# A minibinder for the strand edge and helix of a DUF493 protein

The binder covers an exposed β-strand, a neighbouring helix and their adjoining loops on the DUF493 domain-containing protein of Ceratopteris richardii. This surface offers backbone hydrogen bonds along the strand edge, a hydrophobic strip beside it and acidic side chains on the helix. All structures and outcomes here are computed predictions, with no binding measured.

Target: MANGVDRSVEIIEGPEPGYFEVHVRCPKRPTVVELVIIAVERMSSRLYSLNLSMEPSISLSVVAKKAEGRTSEDLAILHDMLKALIDVP

Starting binder: MWVYPLFIKYSKDFLEAIKDLVFNNADEAYEGDDYLLFFFDFYSEGDDEHFRRVLHEVLRRLRPFRAQ

The binder's first strand pairs with target L50, L52 and M54, while its second helix lies across target E34, I37 and E41. Each mutant is built from and compared with the template, the best design so far. Residues belong to the binder unless marked as the target's.

## The paired strand and the helix beside it

F7I with L55V comes out behind in the prediction. In the template, F7 rests against target N51, and L55 against target I37 and L50. Smaller side chains may fill these spaces poorly, but the mutant cannot be placed reliably enough to tell.

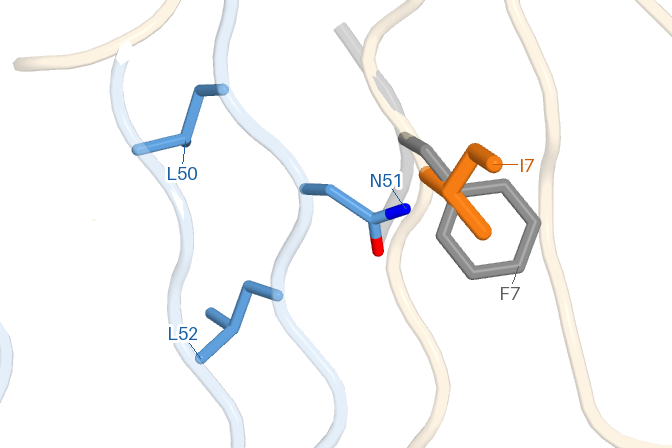
F7I beside target L50, N51 and L52, with the old side chain gray, the new one orange and target residues blue. Dashes in these pictures mark polar contacts in a single prediction; the text counts only contacts that most of the models share.

With F7K and R52Q, predicted affinity falls sharply. No dependable binding arrangement emerges. Losing the aromatic ring could matter, as could losing the charge that pairs R52 with target E41.

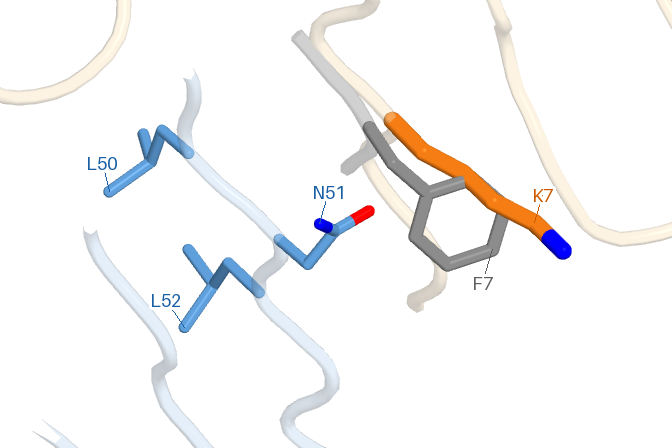
F7K beside target L50, N51 and L52.

## The helix end and the target loops

W2T, Y10A, D48Y and R66L together come out far ahead in the prediction and give the new template. L66 trades a salt bridge to target E34 for packing against target K28 and M54, and F14 now reaches that methionine too, suggesting a better hydrophobic cluster. A10 and Y48 keep their predecessors' contacts, position 2 still has no steady partner, and F51 loses its packing. No single mutation can take the credit.

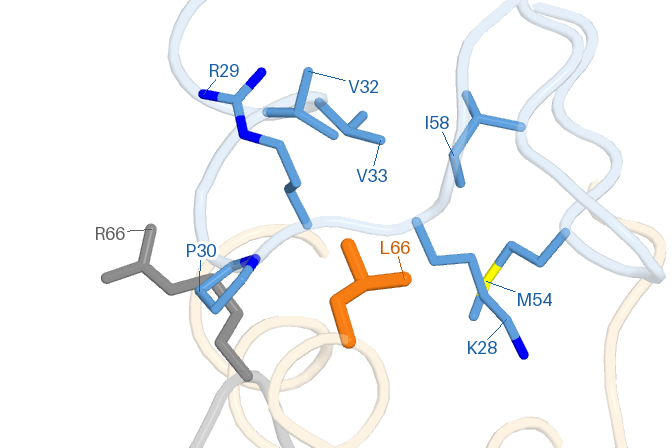
R66L among target K28, P30, M54 and I58.

L62W with R63T lowers predicted affinity greatly. The salt bridge from R63 to target E34 disappears, and position 62 exchanges target V33 for target I58. The whole binder shifts, breaking the backbone hydrogen bond between P5 and target L50, so changes on the helix appear to disturb the strand pairing.

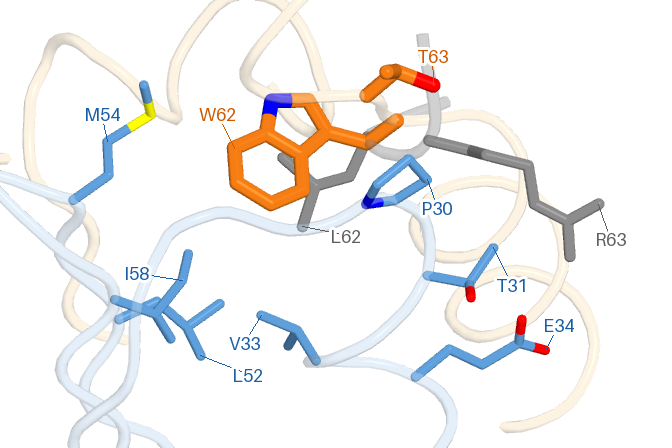
L62W and R63T near target P30, V33, E34, M54 and I58.

The mutant carrying Y4F, K9Q, A10H and L59N lands far behind in the prediction. Its placement is uncertain, leaving the cause open. One possibility is that polar asparagine poorly replaces the leucine lying against target E34 and I37.

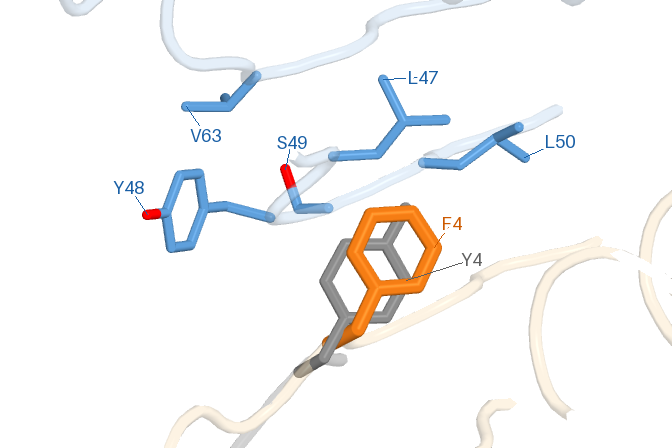
Y4F near target L47, Y48, S49 and L50.

Predicted affinity falls with Y4S and H56N. Serine hydrogen-bonds to the backbone of target Y48 but gives up the tyrosine's packing on target L47 and Y48. N56 loses the hydrogen bond to target E41. Either loss could contribute.

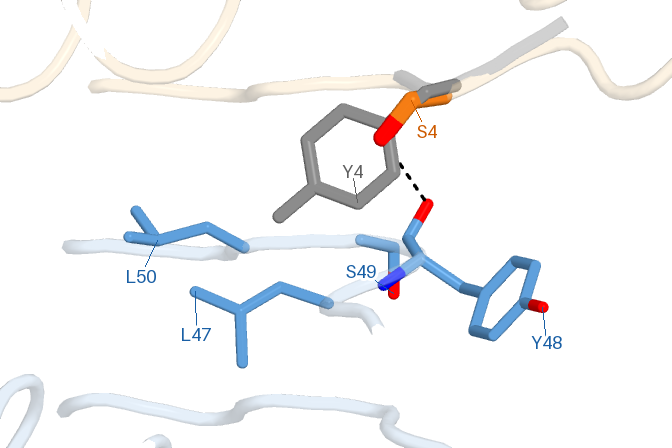
Y4S beside target L47 and Y48.

M1Q, L62F, F65Y and L66I put the design far behind in the prediction. Q1 and Y65 make no lasting contact. F62 adds target I58 to the leucine's partners, while I66 leaves target M54 and lies along target K28, R29 and P30. Side-chain shape may matter here beyond hydrophobicity, though the contacts do not explain so large a drop.

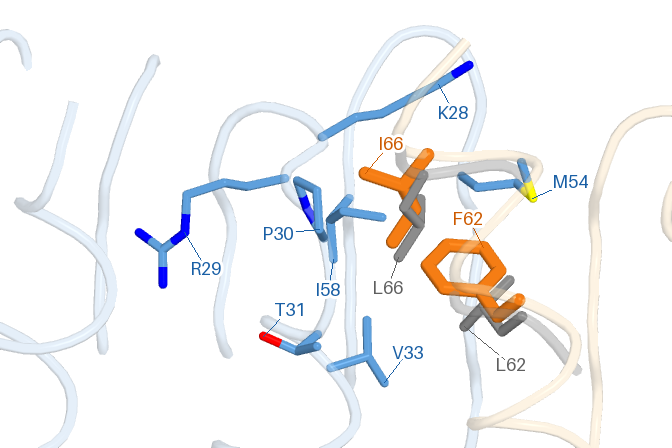
L66I and L62F among target K28, P30, V33, M54 and I58.

## The hydrophobic strip and its polar borders

With Y4I and L6V, predicted affinity rises, and this mutant becomes the template. I4 keeps contact with target Y48, and V6 with target L50. New packing joins T2 to target Y48, F51 to target L47 and L66 to target I58. Both new residues are β-branched, a shape that favors strands and may steady the paired edge.

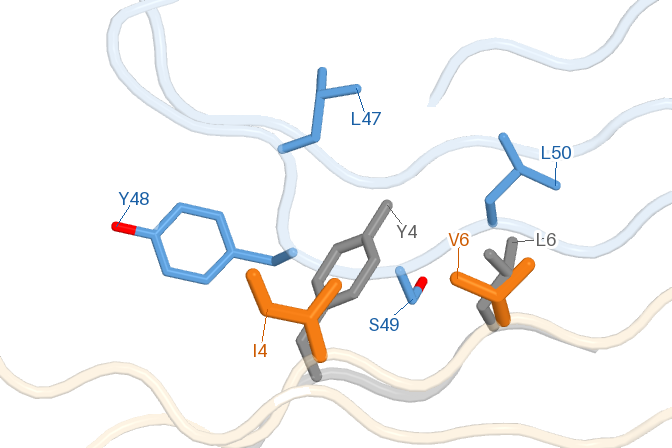
Y4I and L6V along target L47 to L50.

R63M with Q68E comes out behind in the prediction. Methionine still touches target T31 but cannot replace arginine's salt bridge to target E34. Position 68 has no stable partner before or after, so the lost charge pair is a plausible, though not isolated, cause.

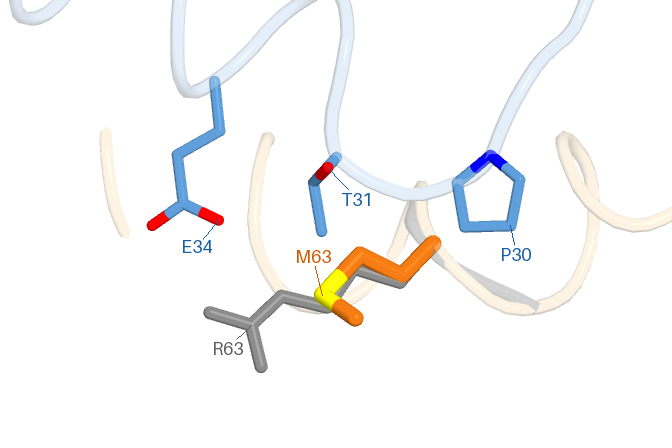
R63M beside target P30, T31 and E34.

V3L, F7Y, L59S and R60E bring a steep fall in predicted affinity. The strand mutations leave their contacts unchanged. S59, however, loses leucine's packing on target V33 and I37, and E60 puts a negative charge near target E34. Poorer hydrophobic cover and repulsion may both contribute.

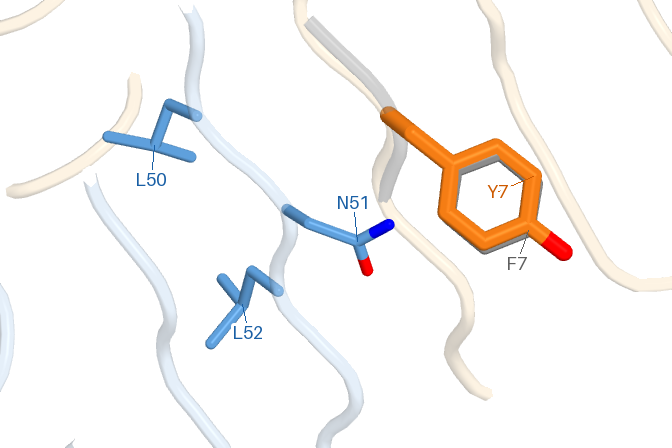
F7Y beside target L50, N51 and L52.

Combining V6N, Y48K, R52H and Q68E leaves the mutant far behind in the prediction. It has no trustworthy placement, so only the template offers clues. Asparagine would face hydrophobic target L50, lysine would approach positive target R46, and histidine would probably give up the salt bridge to target E41.

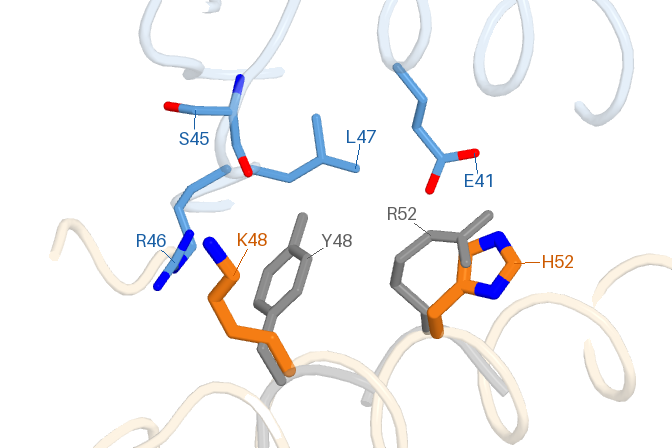
Y48K and R52H laid onto the earlier design's pose, near target E41, R46 and L47.

For K9L with Y48F, predicted affinity falls a long way. L9 preserves the backbone bonds to target L52 and M54. F48 still lies against target R46 but, lacking the hydroxyl, loses the hydrogen bond to the backbone of target L47. That bond may be important, although a cost of replacing the lysine cannot be excluded.

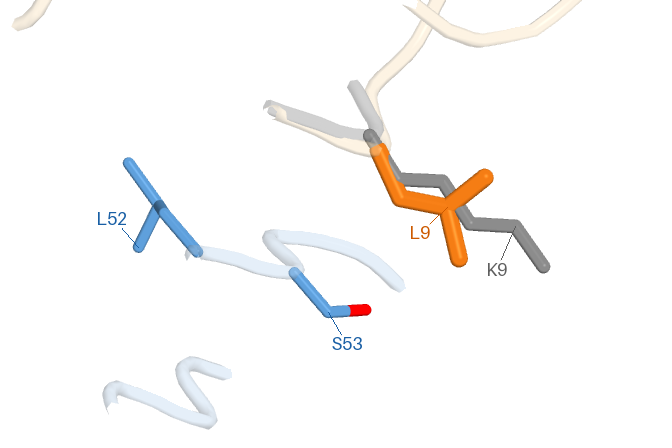
K9L beside target L52 and S53.

A10M, L62V, A67F and Q68D come out far behind in the prediction. Positions 10 and 62 both lose target M54, and the shorter V62 also loses target V33. F67 settles against target P30 and D68 grazes target K28, but P5 no longer pairs with target L50. Weaker packing around the target's methionine may thus accompany a frayed strand.

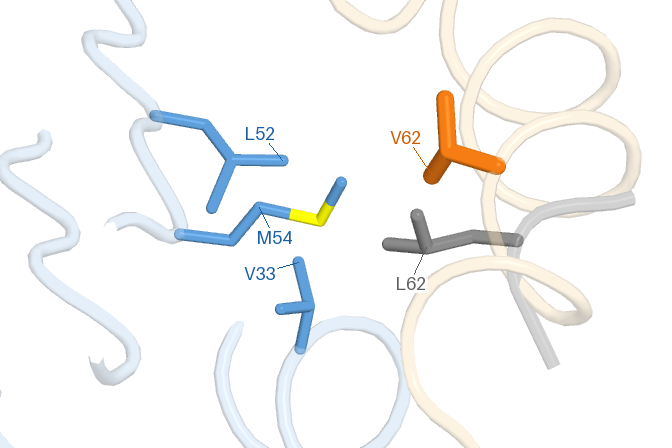
L62V near target V33, L52 and M54.

## The strand's rim and the helix face

P5L with A67V leaves predicted affinity about level, and the template stays. Unlike proline, leucine has a backbone NH, and it adds a hydrogen bond to target Y48. Lost packing on target S49 may offset this. Position 67 only brushes target P30 in either form.

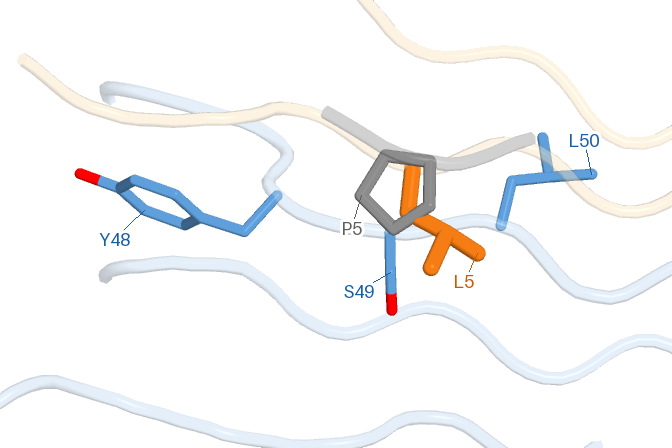
P5L beside target Y48, S49 and L50.

V3R with F42I raises predicted affinity greatly, and both mutations pass into the template. R3, like valine, only skims target Y48, while I42 has less contact with target R46 than phenylalanine had. F51 also loses its packing on target L47. These contacts do not explain the gain.

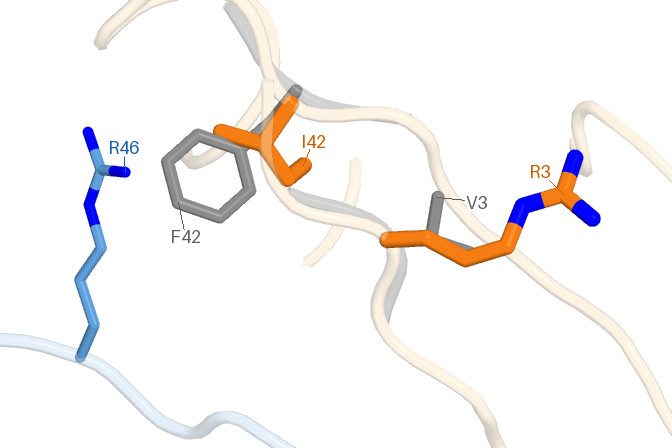
F42I and V3R with target R46.

P5V with L59Y falls behind in the prediction. V5 makes the extra backbone bond to target Y48. Y59 keeps target E34 and I37 but loses target V33, and H56 and R63 lose packing on the target's glutamates. The bulky ring may fit poorly between the helices, though it is not tested alone.

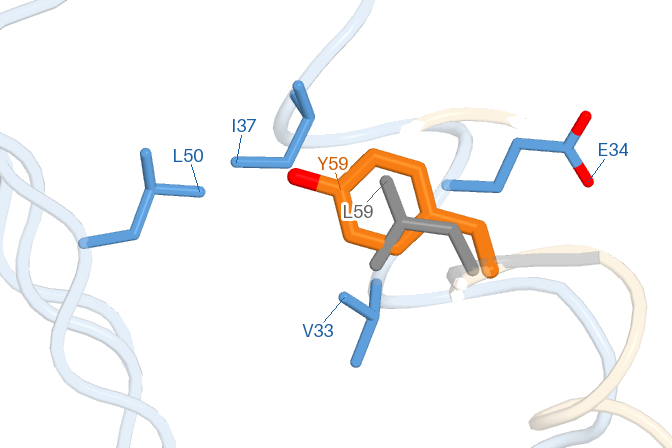
L59Y among target V33, E34, I37 and L50.

Predicted affinity drops with F51E and L62W. Tryptophan keeps target V33 and M54 and adds target K28, V32 and I58, but R63 and L66 each lose some packing. E51 has no steady target contact. Crowding by the large ring, or a charge replacing a hydrophobic side chain, may outweigh the added contacts.

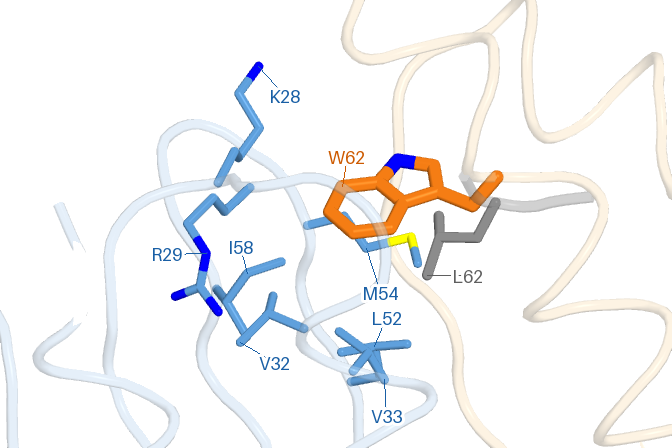
L62W among target K28, V32, V33, M54 and I58.

P5S with E45T comes out roughly even in the prediction and is not carried forward. Serine adds hydrogen bonds to target S49 and the backbone of target Y48, while T45 loses the salt bridge to target R46. The effects may cancel, or both may be small.

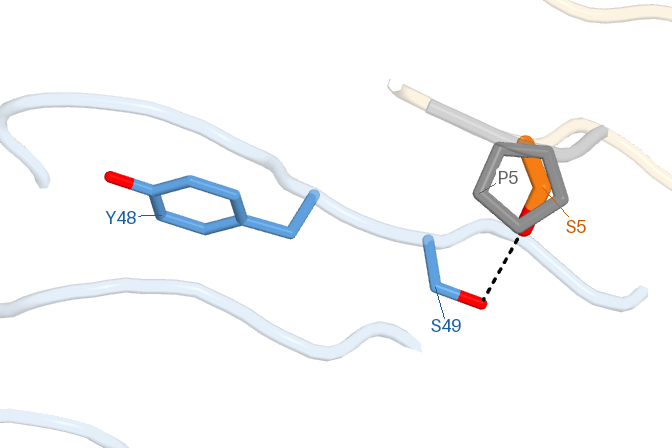
P5S beside target Y48 and S49.

## The whole interface

The best design is the template produced by V3R and F42I, which also carries W2T, Y4I, L6V, Y10A, D48Y and R66L. It comes out far ahead of the start in the prediction, with a confidently modelled interface.

Final binder: MTRIPVFIKASKDFLEAIKDLVFNNADEAYEGDDYLLFFFDIYSEGDYEHFRRVLHEVLRRLRPFLAQ

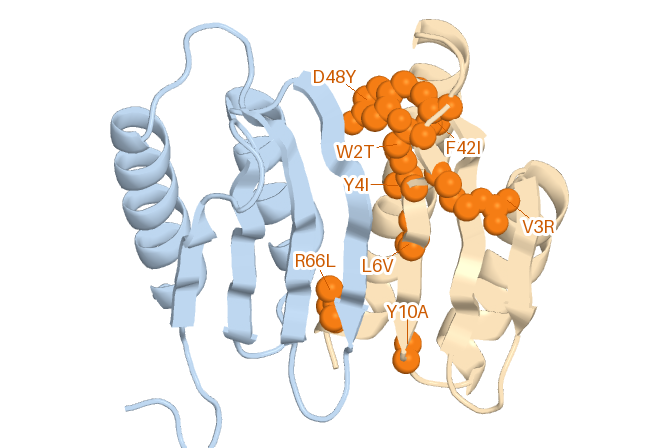
The final complex, with the target pale blue, the binder pale orange and side chains that differ from the start as orange spheres.

The predictions favor a strand whose backbone at positions 5, 7 and 9 pairs with target L50, L52 and M54, supported by β-branched hydrophobic residues at 4 and 6. Position 5 appears tolerant. On the helix, they favor leucines at 55, 59, 62 and 66 covering target V33, I37, L50 and M54, with A10 and F14 also meeting the methionine. Along the border, the preferred pairs are Y48 with target R46 and the backbone of target L47, R52 and H56 with target E41, and R63 with target E34. R3 and I42 are favored together, for no evident contact reason.

Because the mutations come in groups, the warnings are inferences. The predictions disfavor polar residues in the hydrophobic strip, aromatic or shorter replacements for the leucines at 59 and 62, like charges near target E34 or R46, and loss of the polar contacts made by positions 48, 52, 56 and 63.